Q: One loop of the large ribosomal subunit protein eL22 exposes a tryptophan, a broad, flat aromatic side chain. What does a small binder need to place around it? The target chain is: MAPVKKLVAKGGKKKKQVLKFTLDCTHPVEDGIMDAANFEQFLQERIKVNGKAGNLGGGVVTIERSKSKITVTSEEPFSKRYLKYLTKKYLKKNNLRDWLRVVANSKESYELRYFQINQDEEEEEDED
The starting binder has 63 residues and meets the target through two helices: SAHEVARIAIQMAYQIKLYLLSAGASDREIRAIMRELRRIIHELIRLRRERVRAEARRSGHHQ

The two are predicted to dock like this:
């Protein structure tokens, strides 16, 4: 019950790590096949923090949307792969999985891209 | 409406896939049909994009 002192030690205040990840949904949203606000709401309802979903850990995780780009910010360790997993679940729920792939375009971001016409569905590589 | 055509087509393609699975279609057959459906979906999206651009051009071009 008293581990808190380690986190706020004097003169050595622990540096707060803020993780920020982005999900760029521009293409499918602008093409009218995906609703960015609906996806944002899905993330708010499904992200688990310490085993609980629906409250974003009481503020540990925040979700912001600017047009078709969603930013997830976390004050505690948070997996980029977890966001990919949830994004894939959303695409499947909305029957978009056969048309859209989740591509890591940087260490801190994903983008939704269309499969090319000739591209068979492939096992996606996880990039963390 | 026309702006929803791609979304509707995507839903119909999902039903086609479910039917093919239930009918015992091979992986190869399913992939071939999905490739054709992807071609159609991409074309519908392309046409929608062109319609949107054309409407923007007429609104800004017309005197």
């Amino acid at each position: 019950m008293a581990p808190v002192k380690k986190l706020v030690a004097k003169g050595g205040k622990k540096k707060k790590q803020v993780l920020k990840f982005t999900l760029d949904c521009t293409h499918p949203v602008e093409d009218g096949i995906m609703d960015a606000a609906n996806f944002e709401q899905f993330l708010q309802e499904r992200i688990k923090v310490n085993g609980k979903a629906g409250n974003l850990g009481g503020g540990v995780v925040t979700i912001e949307r600017s047009k078709s780009k969603i930013t997830v910010t976390s004050e505690e360790p948070f997996s980029k792969r977890y966001l990919k997993y949830l994004t894939k679940k959303y695409l499947k729920k909305n029957n978009l999985r056969d048309w859209l792939r989740v591509v890591a375009n940087s260490k801190e971001s994903y983008e939704l891209r269309y499969f090319q016409i000739n591209q068979d569905e492939e096992e996606e590589e996880d990039e963390d | 409406s026309a702006h929803e055509v791609a979304r509707i087509a995507i839903q119909m393609a999902y039903q086609i896939k479910l039917y093919l699975l239930s009918a015992g279609a091979s992986d190869r057959e399913i992939r071939a049909i999905m490739r054709e459906l992807r071609r159609i979906i991409h074309e519908l999206i392309r046409l929608r994009r062109e319609r949107v651009r054309a409407e923007a051009r007429r609104s800004g071009h017309h005197q």

A: The tryptophan is W99, and it is the centre of the site. In the starting model, I10 and A13 from the binder's helix 1 and M34, L37, R38 and I41 from its helix 2 all pack on it. Acidic target residues lie around it: K17 pairs with D98, R49 with D31 and R35 with D120. The complexes and the binding effects described here are all predictions from structure modelling; none has been measured in a laboratory.

Q: Start with helix 1, against the tryptophan. What does I to V at position 10 do?

A: It is predicted to weaken binding by a large margin, so the template keeps I10. That residue packs on the target's I33, L96 and W99. With V10 the model no longer settles on a reliable arrangement, so there are no new contacts to read. V is one carbon shorter and still nonpolar, so the likely problem is lost reach into the pocket.

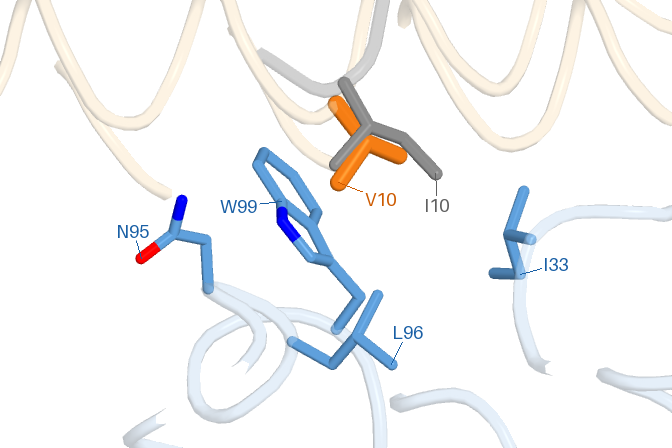
Close-up of I to V at position 10, with the old side chain in gray, the new one in orange and target residues I33, N95, L96 and W99 in blue. The close-ups each come from a single predicted structure, whose polar contacts are dashed; the text follows the consensus of the predictions, so the two can differ.

Q: Now helix 2, with two substitutions at once: R to H at position 38 and I to E at position 45?

A: This mutant is far inferior by the score, and the template is unchanged. R38 hydrogen-bonds to the backbone of D98 and Q119 and packs on W99, F115 and I117, while I45 packs on D31 and Y114. Neither new residue can be placed with confidence. E45 would put a negative charge beside D31, which probably hurts, but the pair was not separated, so the blame cannot be divided.

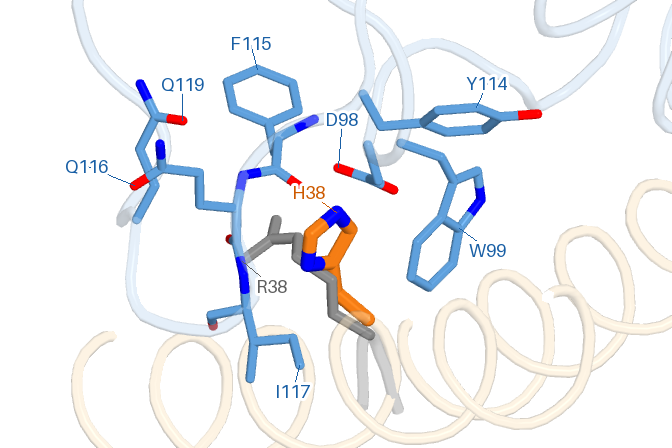
R to H at position 38, laid onto the earlier design's pose, near target residues D98, W99, Y114, F115, Q116, I117 and Q119.

Q: What about another pair, H to L at position 3 and R to M at position 38?

A: Together they are predicted to strengthen binding, and L3 and M38 join the template. H3, near the start of helix 1, had no lasting contact with the target; L3 packs on G32. M38 gives up the hydrogen bonds R38 made but still packs on W99, F115 and I117. Elsewhere, R7 gains a hydrogen bond to the backbone of N94. An uncharged side chain may suit the largely nonpolar patch under position 38, though this mutant cannot show which substitution matters more.

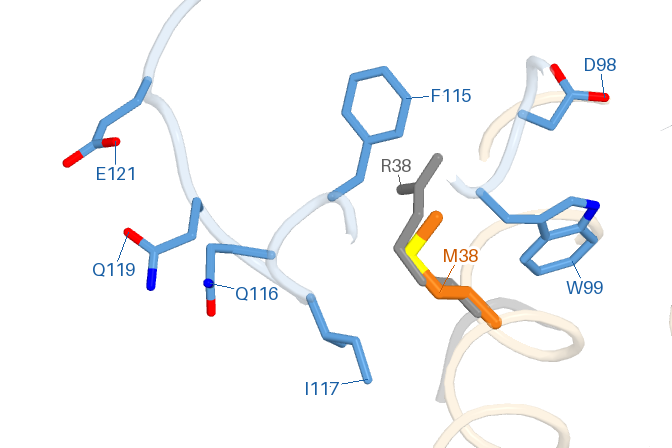
R to M at position 38, with target residues D98, W99, F115, Q116, I117, Q119 and E121.

Q: A13 is a very small residue facing W99. What happens with A to Q at position 13?

A: The score calls it inferior, so A13 stays. Q13 does gain something locally: it packs on W99 as A13 did and adds a hydrogen bond to it, and H42 now reaches W99 as well. But M34 loses its packing on D98 and W99, and M38 loses F115. A plausible reading is that the longer side chain crowds its neighbours.

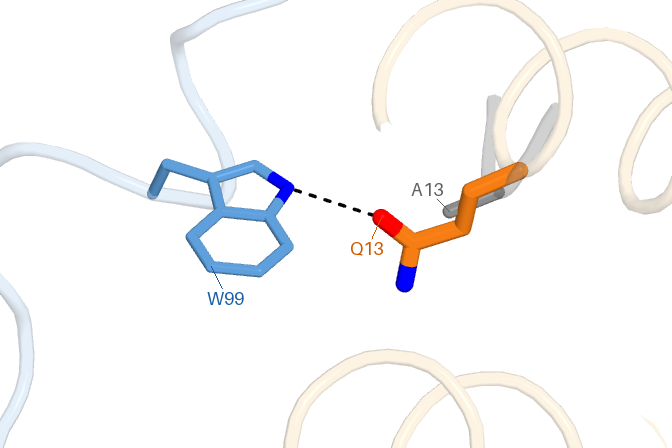
A to Q at position 13, beside target residue W99.

Q: Position 38 now holds M. Does M to L there change much?

A: Yes, it is expected to hurt badly, and M38 is retained. M38 packs on W99, F115 and I117, whereas the model with L38 gives no dependable pose. Both residues are nonpolar, so that property alone is not enough here; M's longer, unbranched side chain may simply fit better.

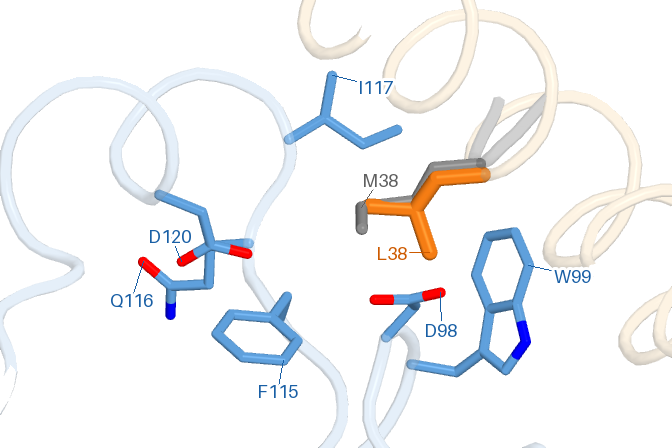
M to L at position 38, with target residues D98, W99, F115, Q116, I117 and D120.

Q: L37 only grazes W99. What if it becomes aromatic, L to F at position 37?

A: Binding is predicted to weaken greatly, and the template stands. F37 does pack on W99 where L37 hardly met it. In exchange, M34 loses both D98 and W99, and R7 loses its hydrogen bond to the backbone of N94. The bulkier ring probably gains its own contact at its neighbours' expense.

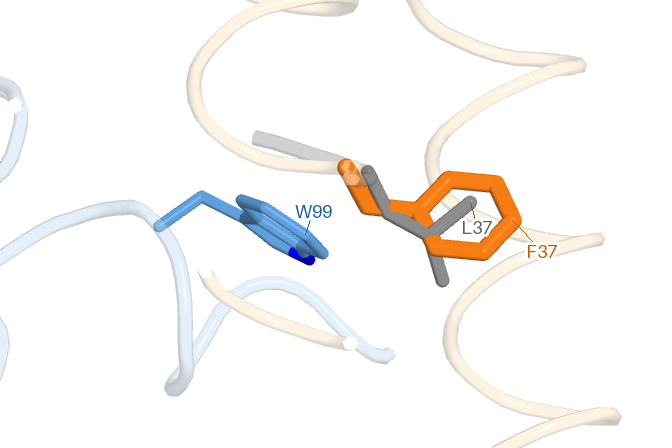
L to F at position 37, beside target residue W99.

Q: Further along helix 1, K17 faces an acidic residue. What does K to Y at position 17 do?

A: It is far inferior by the score, and K17 remains. K17 forms a salt bridge with D98. Y17 carries no positive charge to replace it, which is a likely part of the loss, and the modelled complex is too uncertain to show where the new side chain would go.

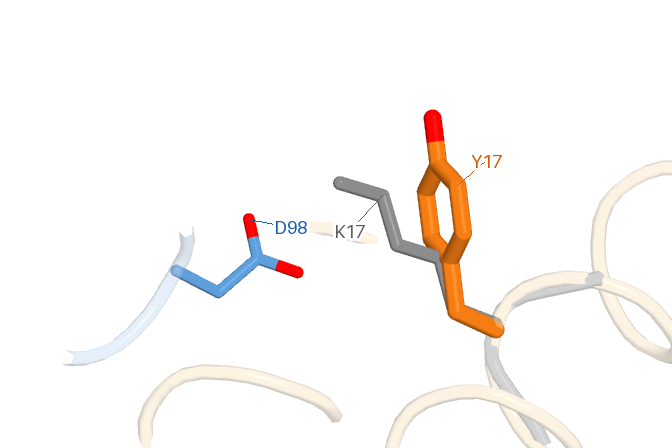
K to Y at position 17, laid onto the earlier design's pose, near target residue D98.

Q: And a substitution that keeps the charge, K to R at position 17?

A: That too is predicted to weaken binding severely, so the template does not change. R17 could in principle pair with D98 as K17 does, yet again no trustworthy pose emerges. Positive charge therefore seems insufficient by itself; R's larger, differently shaped end group may not be accommodated.

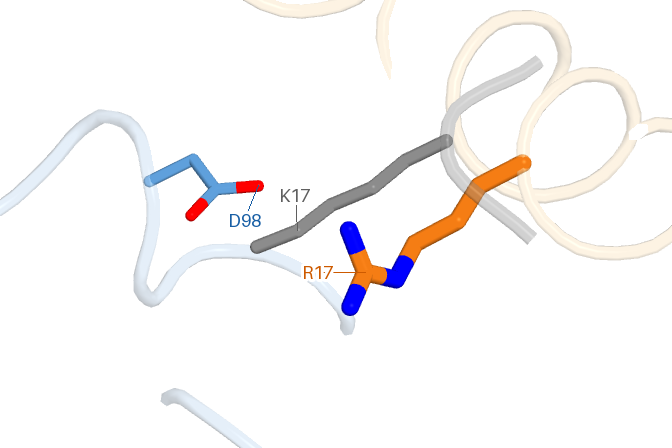
K to R at position 17, near target residue D98.

Q: Y14 packs on N95. What does Y to F at position 14 do, removing only the hydroxyl?

A: It is expected to hurt, and by a lot; Y14 stays. The listed contact is identical, since F14 also packs on N95, so packing does not account for the drop. The lost polarity beside a polar asparagine is a reasonable suspect.

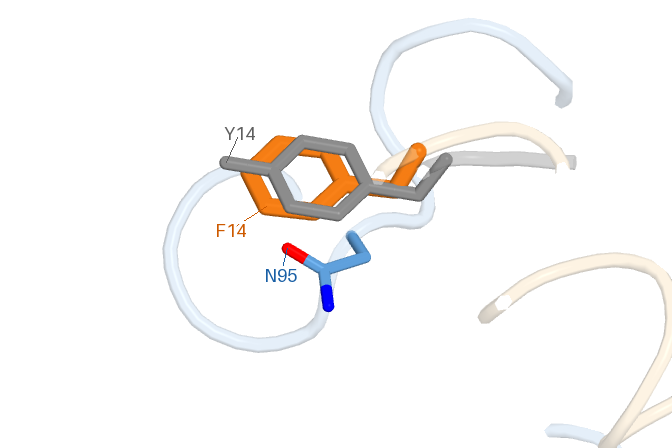
Y to F at position 14, beside target residue N95.

Q: Then what about Y to H at position 14?

A: This mutant is superior by the score, and H14 enters the template. H14 packs on N95 as Y14 did, even though R7 loses its hydrogen bond to the backbone of N94. H is smaller than Y but still polar, which agrees with the idea that N95 prefers a polar partner.

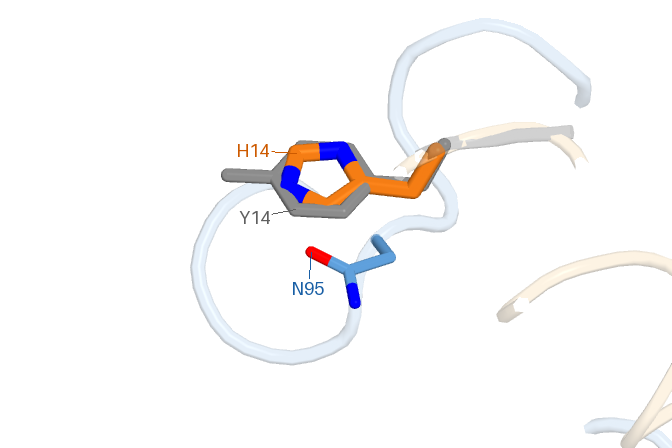
Y to H at position 14, beside target residue N95.

Q: Back on helix 2, what does H to R at position 42 do?

A: It is predicted to weaken binding strongly, so H42 is kept. H42 packs on I117. R42 appears to do more, packing on Y114 and I117 and hydrogen-bonding to the backbone of F115, while M34 loses its packing on D98. The added contacts do not explain so large a loss; a longer, charged side chain may be costly here in ways they do not show.

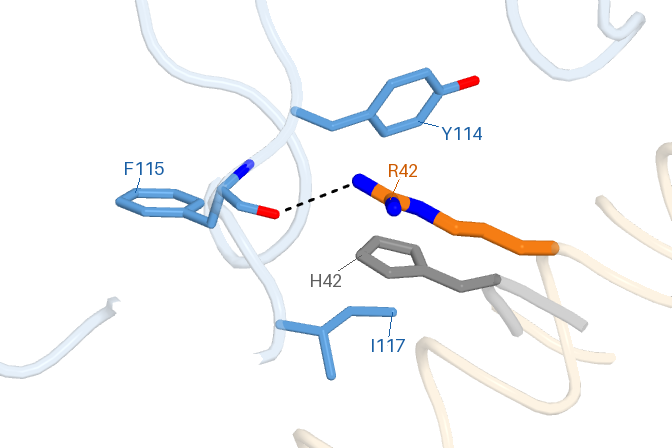
H to R at position 42, with target residues Y114, F115 and I117.

Q: Near the start of helix 1, what about A to P at position 6?

A: It is predicted to strengthen binding, and P6 is carried forward. The contacts offer no explanation: A6 only brushes I33, and P6 does the same.

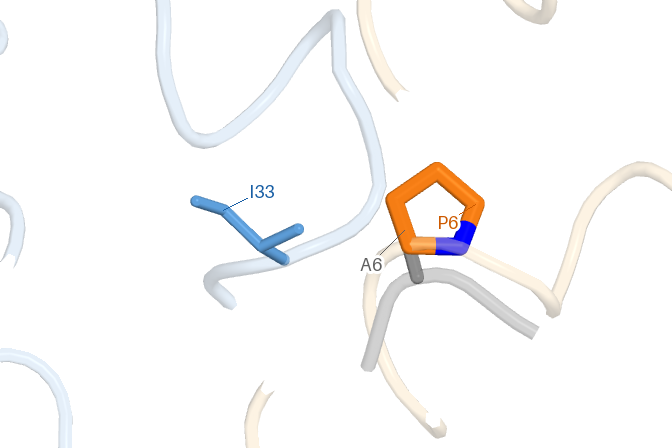
A to P at position 6, near target residue I33.

Q: Position 42 again: what does H to T do?

A: Binding is expected to suffer, though less drastically than with R, and the template holds. T42 has no lasting contact with the target, so the packing on I117 disappears. Helix 1 gains some contacts, with Q11 packing on N95 and hydrogen-bonding to the backbone of N94, and K17 packing on D98. These apparently do not compensate for a side chain too small to reach I117.

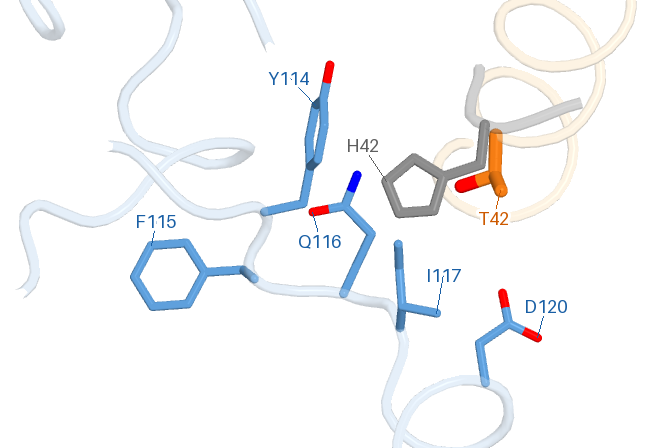
H to T at position 42, with target residues Y114, F115, Q116, I117 and D120.

Q: And a double mutant, H to V at position 42 with R to N at position 49?

A: It is much inferior by the score, and both original residues stay. V42 scarcely meets I117. N49 replaces R49's salt bridge with D31 by a hydrogen bond, keeping a polar link but losing the charge. Either change could contribute, and this mutant cannot tell them apart.

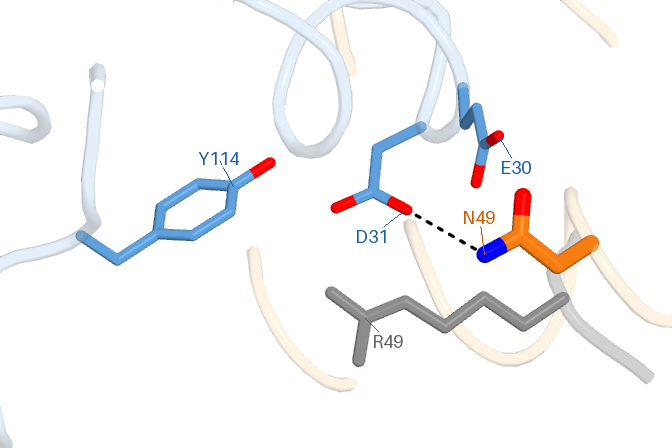
R to N at position 49, with target residues E30, D31 and Y114.

Q: Would a larger nonpolar residue do, H to I at position 42?

A: The prediction is a large loss of binding, so H42 remains. I42 packs on W99 and Y114 instead of I117, and R49 picks up H27. Meanwhile Q11 loses its hydrogen bond to N95, and M34 loses D98 and W99. The nonpolar side chain seems to turn toward the aromatic residues and disturb the contacts around them.

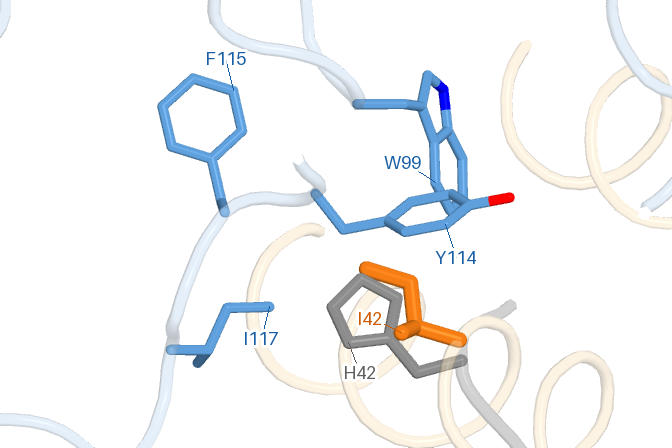
H to I at position 42, with target residues W99, Y114, F115 and I117.

Q: What of M to P at position 38 together with R to H at position 48?

A: This pair is expected to hurt severely, and the template is unchanged. M38 packs on W99, F115 and I117; R48 packs on D31 and hydrogen-bonds to the backbone of E30 and D31. Neither replacement has a pose worth interpreting. P is known to disrupt the middle of a helix, a likely contributor, but R48H was not tested alone.

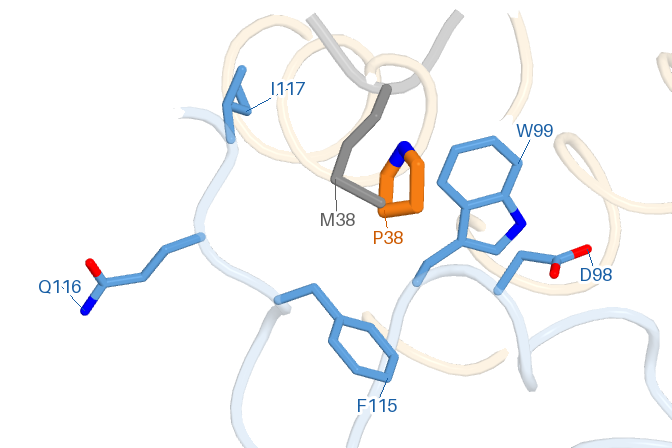
M to P at position 38, laid onto the earlier design's pose, near target residues D98, W99, F115, Q116 and I117.

Q: I41 also sits against W99. What does I to M at position 41 do?

A: It is predicted to leave binding about the same, so the template keeps I41. M41 packs on W99 just as I41 does. Around it, I10 gains N95 and H42 gains Y114, while M38 loses I117. Two nonpolar side chains of similar size appear interchangeable here.

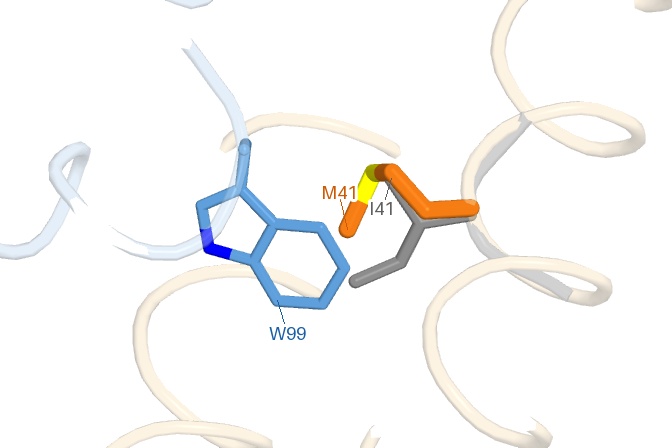
I to M at position 41, beside target residue W99.

Q: Which design stands at the end?

A: The template with L3, P6, H14 and M38, which is predicted to bind far better than the starting design. Its sequence is: SALEVPRIAIQMAHQIKLYLLSAGASDREIRAIMRELMRIIHELIRLRRERVRAEARRSGHHQ

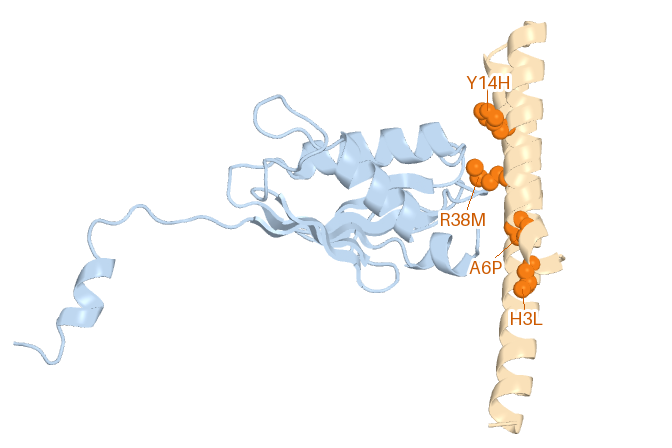
The whole final complex, with the target in pale blue, the binder in pale orange and the side chains that differ from the start as orange spheres.

Q: So what does this target want from a binder?

A: Above all, the predictions favor a close nonpolar surface around W99. Position 10 wants I rather than the shorter V, and position 13 wants a small A. Position 37 is better with L than with a bulky F, and position 41 accepts I or M. At position 38, M is favored over L; its gain over R came alongside L3, and H and P were tried only in pairs.

Around that centre, the needs are more specific. Position 17 should be K, facing D98, since neither Y nor R substitutes for it. Position 14 should be polar beside N95, with H ahead of Y and F to be avoided. Position 42 should stay H against I117: R, T and I all score worse, and V does too in its double mutant.

Near D31, the predictions favor keeping I45, R48 and R49, but more tentatively, because each was changed only together with another residue. P6 is favored without a clear reason. The broader caution is that an added contact is not necessarily an improvement: Q13, F37 and R42 each gain one at their own position, yet all are predicted to bind less well.